# Designing a minibinder against a MerR family regulator

The target is a MerR family DNA-binding transcriptional regulator from Paraburkholderia.

Target sequence: MKIGELAARTGLTAHTIRYYERIGLIPYAVRDETGQRAYDRSVLEWIGFLGRLKTTGMPIQGMLRYAQLRAAGKATERERGELLAAHREAVRAQVAELQACLLVLDNKIEGYSHAMQRNENARNDKSDQRLPAGKPSRKRQAHALGD

Starting binder: SKEEEILKELEEIIKQLEELQKKASGNPIEDKIIENLIKYFKLQAEIVKLDMEADKTIDKSDNDEAPHKIQKKIDKVFEQQRKILKKIAKLLKQ

In silico complex, binder last:
Amino acid sequence: MKIGELAARTGLTAHTIRYYERIGLIPYAVRDETGQRAYDRSVLEWIGFLGRLKTTGMPIQGMLRYAQLRAAGKATERERGELLAAHREAVRAQVAELQACLLVLDNKIEGYSHAMQRNENARNDKSDQRLPAGKPSRKRQAHALGD
Amino acid sequence: SKEEEILKELEEIIKQLEELQKKASGNPIEDKIIENLIKYFKLQAEIVKLDMEADKTIDKSDNDEAPHKIQKKIDKVFEQQRKILKKIAKLLKQ
């Protein structure tokens, strides 16, 4: 497959894929008959994994370390596991903070829903016609986090 | 594109948070948390824009310096996000 298809399938930019190649996160691509980079399925799967590490905020040096350990084979399996576990715990802490922020948002939104309900009740005293009910709206829309 | 859809969702979240921030509140800690959430999502949108910028600068051959510059910017923006989450964690403990 070509770099454009690889980018689309991994969710990375083609720019990032070329950078990964240059810095050693992935091996240099084989050039096809037209001089274009050609990538196989193993590179697709590997980049997909790196993309998840990047999306969760692992800096490039951490991903380079993991790539170096992976290239060294089964002997580094324990160290690779420890590196990923440390990253997982950092991400868990960030998720916990964002979940706590959801509770803050829910409390503030609920407070405004109660204030809106009181205001609508006061306005109903001035109008004989039935108004649309001031129901609480749905909570927040889905987050854009987590590609 | 997928990136454009994500960017639109982020901009809508930011808009809703900014509207929520303008409303009266009796809790200044909650207001500070919302302020930092807005900063967090603005930084997330910047990361998406940097990824889209990288796509626009792609060429048909190896390019020497542009990948390093854009990736360094992305890493710095993630670092800024982590600092914001640490500040939120401190506010949540109050």

All structures here are computed, and every effect on binding is inferred from those models rather than measured.

## The binder's third helix

On this prediction, A24P+F78L would bind about as well as the reference, meaning the best design so far, here the starting binder. Leu78, in the binder's third helix, rests against target Gly57 as Phe78 does. Loop residue 24 goes from grazing target Tyr112 to grazing Lys108. The pose shifts: the binder gains a Leu20 backbone hydrogen bond to target Lys108 and Asp59 packing on His15, but its Leu85 leaves Leu98. These gains and losses may cancel, and neither change is kept.

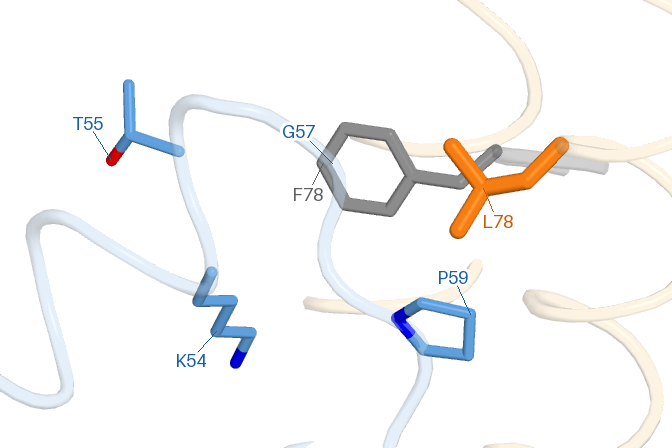
F78L beside target Lys54, Thr55, Gly57 and Pro59, with the old side chain gray, the new one orange and target residues blue. Only one of the repeated predictions is pictured each time, with dashes for its possible hydrogen bonds; a bond that most other predictions lack is treated as absent in the text.

Variant S61W+L85Q has far lower predicted affinity than the reference. Binder Ser61 is a loop residue without a steady target contact, whereas Leu85 lies against target Gln94 and Leu98. A polar amide probably covers that leucine poorly, but the variant has no reliable pose, and the tryptophan may also contribute.

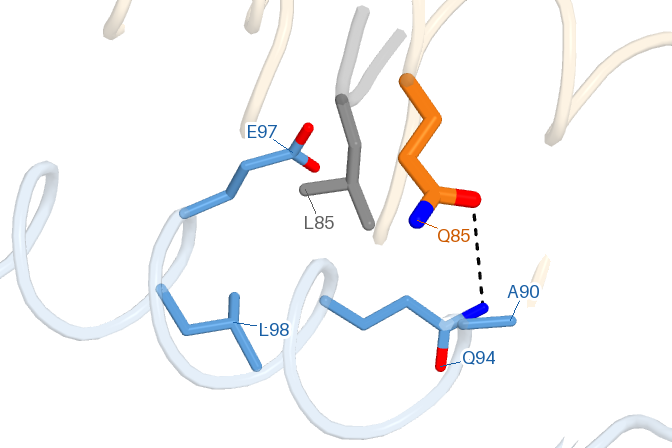
L85Q with target Ala90, Gln94, Glu97 and Leu98.

## The patch around target Leu105

The I13V+L20Q+F78L+I88V changes seem to hurt predicted binding badly. In the reference, Leu20 of the binder's first helix nestles against target Lys108, Ile109 and Tyr112, Ile88 covers Cys101, and Ile13 makes no lasting contact. The variant cannot be placed with confidence. Since F78L is tolerated alongside A24P, suspicion falls more on the polar Gln20 or the smaller valines.

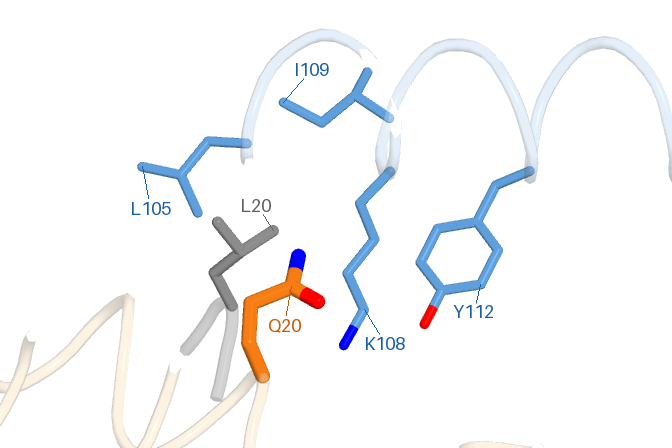
L20Q with target Leu105, Lys108, Ile109 and Tyr112.

Against the target, E3N+L10F+I34K+I88V is predicted to perform worse than the reference. Binder positions 3 and 10 lack steady target contacts, but Ile34, in the second helix, packs against target Leu105 and Lys108. Lysine there would put a positive charge beside both a hydrophobic residue and another lysine. That is a plausible cost, though no dependable pose emerges and the other changes cannot be cleared.

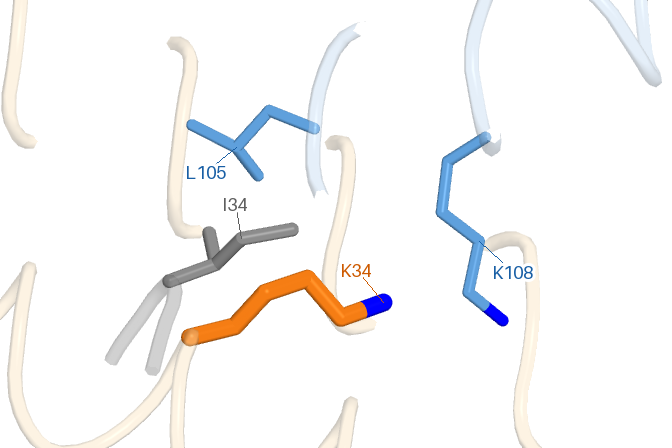
I34K with target Leu105 and Lys108.

The models suggest that L20Q+S25A+F41W+I74M would make binding weaker. Binder Ser25 only brushes target Lys108 in the reference, and Phe41 and Ile74 have no regular partner on the target. The pose is again uncertain. Both variants with Gln20 fare poorly, which hints that this site prefers hydrocarbon, although neither isolates the change.

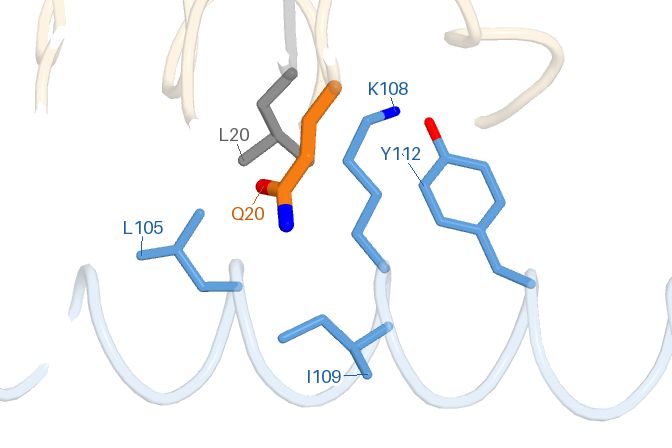
L20Q with target Leu105, Lys108, Ile109 and Tyr112.

## Around target Gly57 and His15

For T57Y+R82M, computed affinity falls far below that of the reference. Binder Arg82 donates a hydrogen bond to the backbone of target Gly57, which methionine's side chain cannot do. Binder Thr57 has no steady contact, and tyrosine adds considerable bulk there. With no trustworthy pose, either change could be responsible.

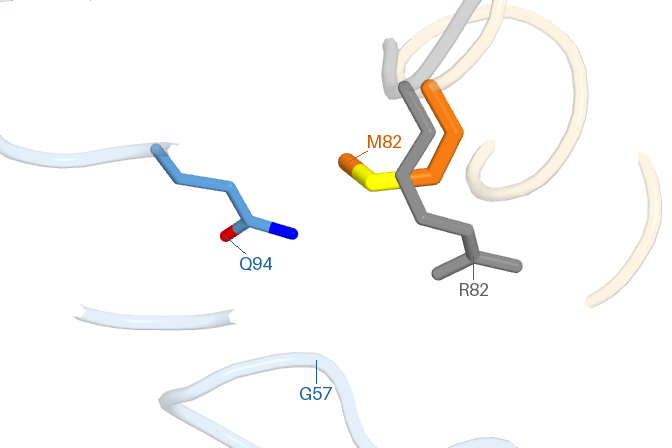
R82M with target Gly57 and Gln94.

The A54V+D59F changes seem to do little for predicted binding. Both lie in the binder's second helix, where neither original residue holds a target contact. Val54 still has none, while Phe59 settles on target His15. The pose shifts, and the backbone of binder Lys23 hydrogen-bonds to target Lys108. New contacts need not bring a net gain, and the reference stands.

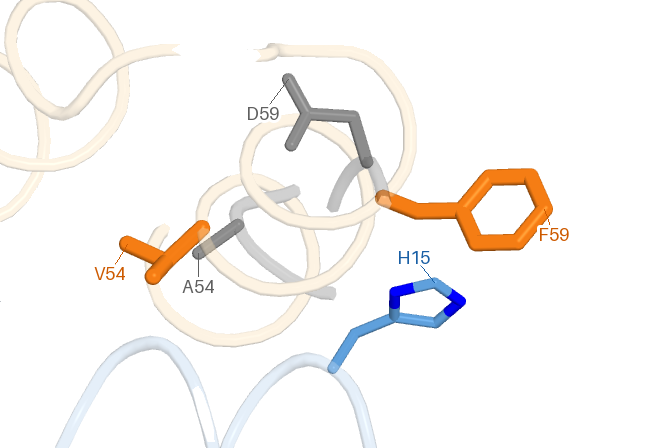
D59F and A54V with target His15, the old binder laid onto the new pose.

The L10V+Q44F variant is modelled to perform on par with the reference. Neither binder position engages the target consistently, before or after. The pose moves, but the added aromatic ring finds no stable partner, and the changes are not kept.

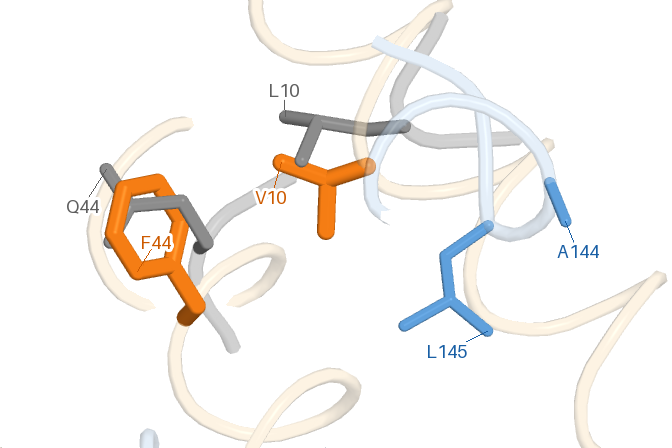
Q44F and L10V with target Ala144 and Leu145.

On this prediction, L20I+D55W+P67Y+F78R would weaken binding. In the reference, binder Pro67 sits on target Tyr19, Phe78 lies over Gly57, and Asp55 has no steady contact. The variant adds large aromatics at 55 and 67 and a charge at 78, while Ile20 preserves the hydrocarbon facing target Ile109. Crowding or a poorly accommodated charge could explain the loss, but the pose is too uncertain to tell.

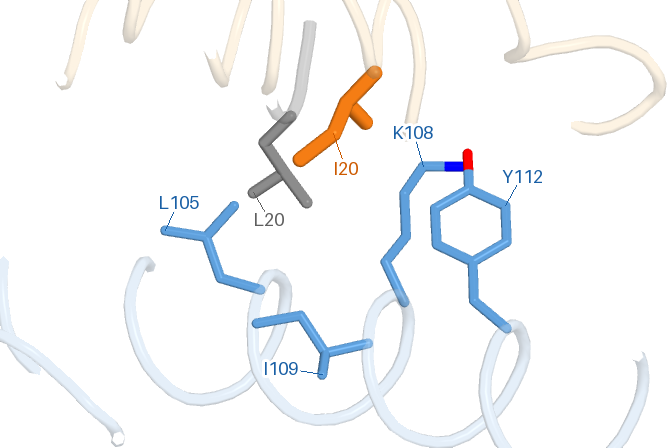
L20I with target Leu105, Lys108, Ile109 and Tyr112.

## Target Leu98, Glu97 and Lys54

Variant Y40F has a predicted affinity similar to that of the reference. In the binder's second helix, Phe40 packs against target Leu98 just as Tyr40 does. This single change suggests that the hydroxyl adds little here. Tyrosine stays.

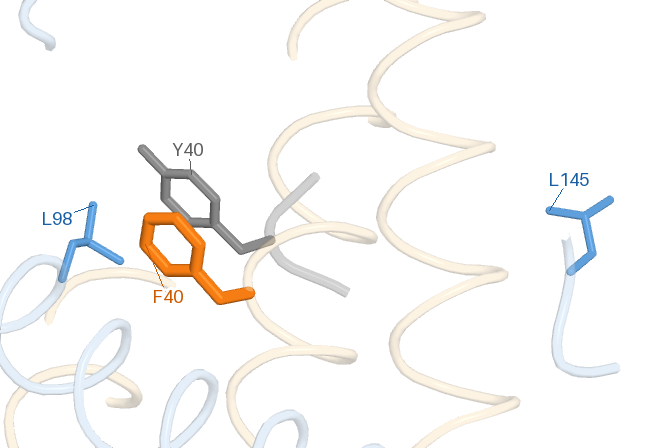
Y40F with target Leu98 and Leu145.

The E30D+L92H changes seem to help predicted binding. Binder Asp30 keeps the contact that Glu30 makes with target Val104. Near the end of the third helix, His92 still touches target Ala100, as Leu92 does, and adds a hydrogen bond to Glu97. Binder Leu85 and Ile88 now meet Glu97 too, while Ala89 lets go of it. Histidine offers both a flat packing surface and a donor for the carboxylate, an attractive explanation, though Asp30 may share the credit. This variant becomes the reference.

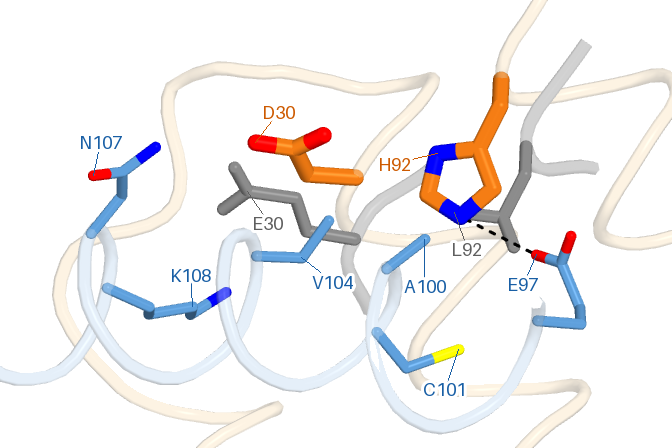
L92H and E30D with target Glu97, Ala100, Cys101, Val104, Asn107 and Lys108.

Against the target, D51W+P67A is expected to outperform the new reference. Binder Asp51, in the second helix, forms a salt bridge with target Lys54, and Trp51 instead packs against Lys54 and Thr55. A broad ring on lysine's hydrocarbon chain may be worth more than an ion pair competing with water. Binder Ala67 retains proline's contact with target Tyr19 and may suit the third helix better. Their shares cannot be separated, and both are carried forward.

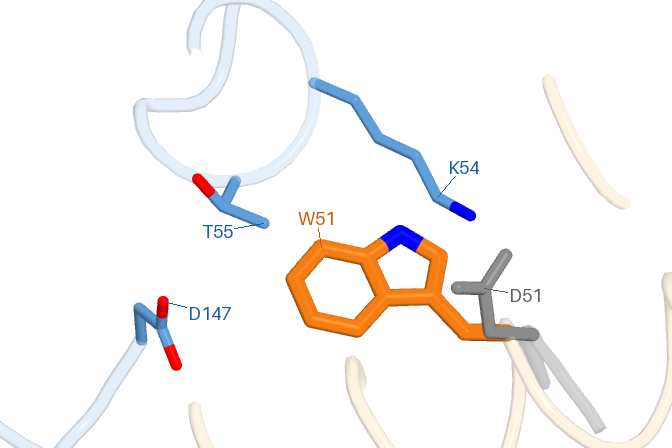
D51W with target Lys54, Thr55 and Asp147.

By the models, D75N+I88R would make binding much weaker. In the current reference, binder Asp75 packs on target Pro59 and hydrogen-bonds to the backbone of Ile60. Asn75 keeps only the packing, perhaps because a neutral amide is a weaker acceptor. Binder Arg88 still touches target Cys101 and turns isoleucine's packing on Glu97 into a salt bridge, but His92 loses its bond to that glutamate, possibly through competition. Binder Asp59 picks up target His15, yet the new contacts apparently fail to compensate.

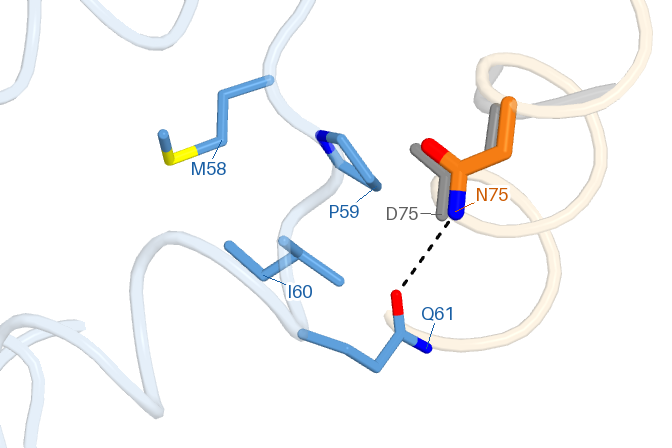
D75N with target Met58, Pro59, Ile60 and Gln61.

Variant Y40T has much lower computed affinity than the reference. The short Thr40 no longer holds target Leu98, and the pose shifts. Binder Ile88 and His92 lose their packing and hydrogen bond, respectively, with target Glu97, while Asp59 moves from target Thr13 to His15. Read together with Y40F, this suggests that the ring's bulk and reach help seat the whole binder.

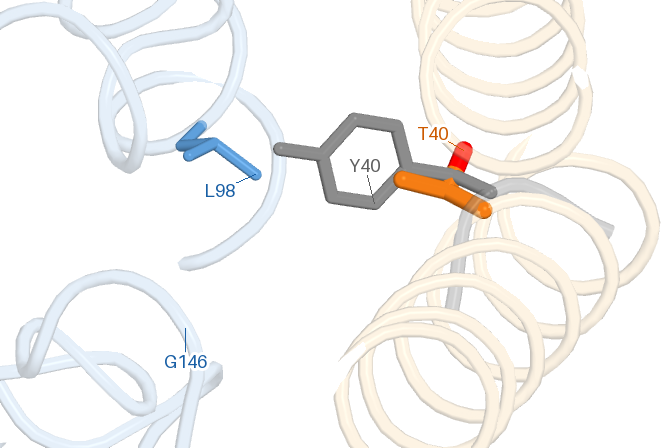
Y40T with target Leu98 and Gly146.

## The second helix and its flanking loops

The A54L change seems to improve modelled binding. Like alanine, binder Leu54 has no steady target contact. The one new interaction is distant, a hydrogen bond from binder Lys23 to target Tyr112, so local contacts do not explain the gain. Leucine may stabilize the binder's helices in a way that valine, tried alongside D59F, does not. Leu54 joins the reference.

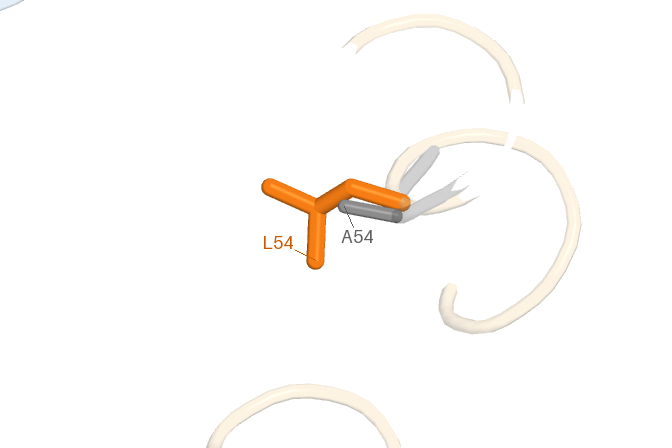
A54L, with no target residue close enough to be drawn.

The L37R+D75E variant is predicted to perform far worse than the reference. Binder Leu37 lies against target Cys101 and Leu105, a nonpolar surface ill suited to arginine's charge. Glu75 retains the charge of Asp75 but is longer, which could spoil the hydrogen bond to the backbone of target Ile60. No credible pose is found, so both explanations remain inferences.

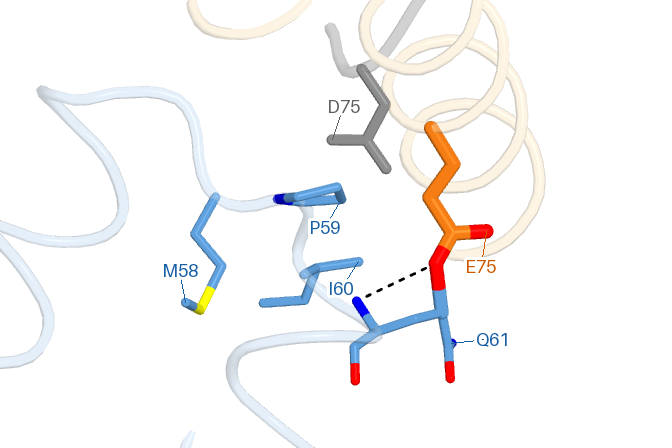
D75E with target Met58, Pro59, Ile60 and Gln61.

On this prediction, D62F+A67Q would weaken binding sharply. Asp62, in the loop before the binder's third helix, forms a salt bridge with target Arg22, which Phe62 hardly reaches. Binder Gln67 stays on target Tyr19 and adds a hydrogen bond to Arg22, but binder Asp64 loses its packing on Tyr19. A neutral hydrogen bond is probably a poor substitute for the charge pair, and the longer Gln67 may also crowd its neighbors.

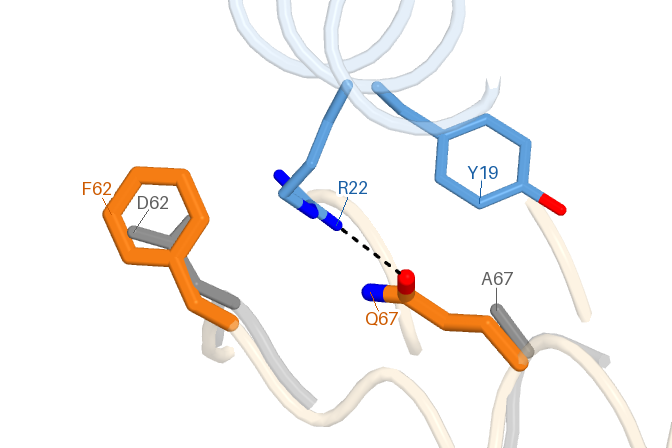
A67Q and D62F with target Tyr19 and Arg22.

Variant L20I+K23L+A24P+D59N has higher predicted affinity than the reference. Binder Ile20 preserves packing on target Lys108 and Ile109, and Asn59 keeps aspartate's hydrogen bond and packing with Thr13. The new contacts arise in the binder's first loop. Leu23 gives up lysine's hydrogen bond to target Tyr112, but packs against Lys108, Ile109 and Tyr112 and bonds to Lys108 through its backbone. Pro24 rests on Tyr112, whereas Ala24 only skims Lys108. Binder Ser25 gains backbone hydrogen bonding with target Lys108 and packing on Gly111, while Leu85 leaves Leu98.

A more hydrophobic, perhaps stiffer loop seems to fit this end of the target helix. Since A24P and L20I appear earlier in variants that bring no gain, the benefit may depend on Leu23 or on the combination. All four changes are kept.

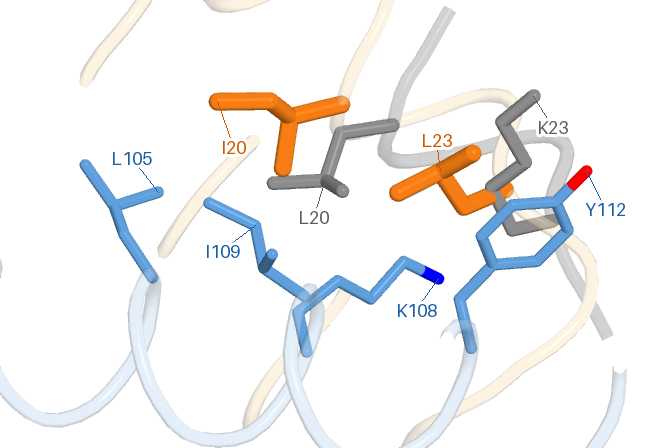
K23L and L20I with target Leu105, Lys108, Ile109 and Tyr112.

## What this target wants from a binder

The best design combines L20I+K23L+A24P+E30D+D51W+A54L+D59N+P67A+L92H. It is predicted to bind far better than the starting design, with a confidently modelled interface.

Final binder: SKEEEILKELEEIIKQLEEIQKLPSGNPIDDKIIENLIKYFKLQAEIVKLWMELDKTINKSDNDEAAHKIQKKIDKVFEQQRKILKKIAKLHKQ

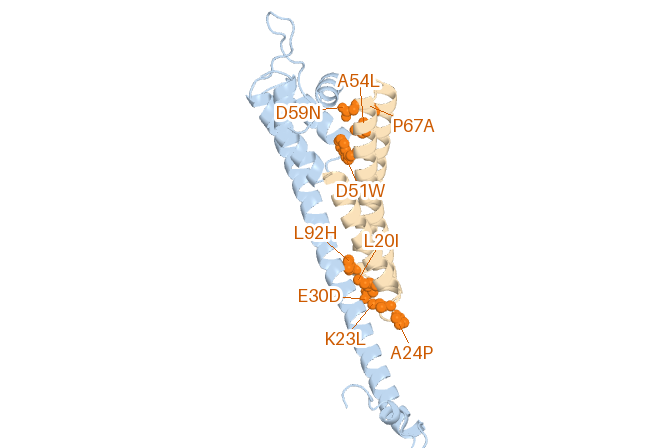
The whole final complex, with the target pale blue, the binder pale orange and side chains that differ from the start as orange spheres.

Along the target helix from Gln94 to Tyr112, the predictions favor a mostly hydrophobic binder face. Binder Leu17, Ile33, Ile34 and Leu37 cover target Cys101, Val104 and Leu105, while Ile20, Leu23 and Pro24 fit around Lys108, Ile109 and Tyr112. Binder position 40 needs an aromatic ring against target Leu98, with Leu85 and Ile88 packing nearby on Glu97. Polar groups suit places where they have a partner, as binder Asp31 has in target Lys108 and His92 in Glu97.

On the target's other patch, the models favor binder Trp51 against Lys54 and Ile60, a hydrophobic residue at 78 over Gly57, and a small one at 67 against Tyr19. They also favor keeping binder Asp75 at the backbone of target Ile60 and Gln61, and Asp62 and Asp64 beside Arg22. Leucine at binder position 54 helps without a direct contact.

The clearest thing to avoid is trading the binder's ring at 40 for a small polar side chain. The predictions also disfavor glutamine at 20 or 85, positive charge at 34, 37, 78 or 88, and replacing Asp62, Asp75 or Arg82, but these warnings are less certain because each comes from variants with several changes.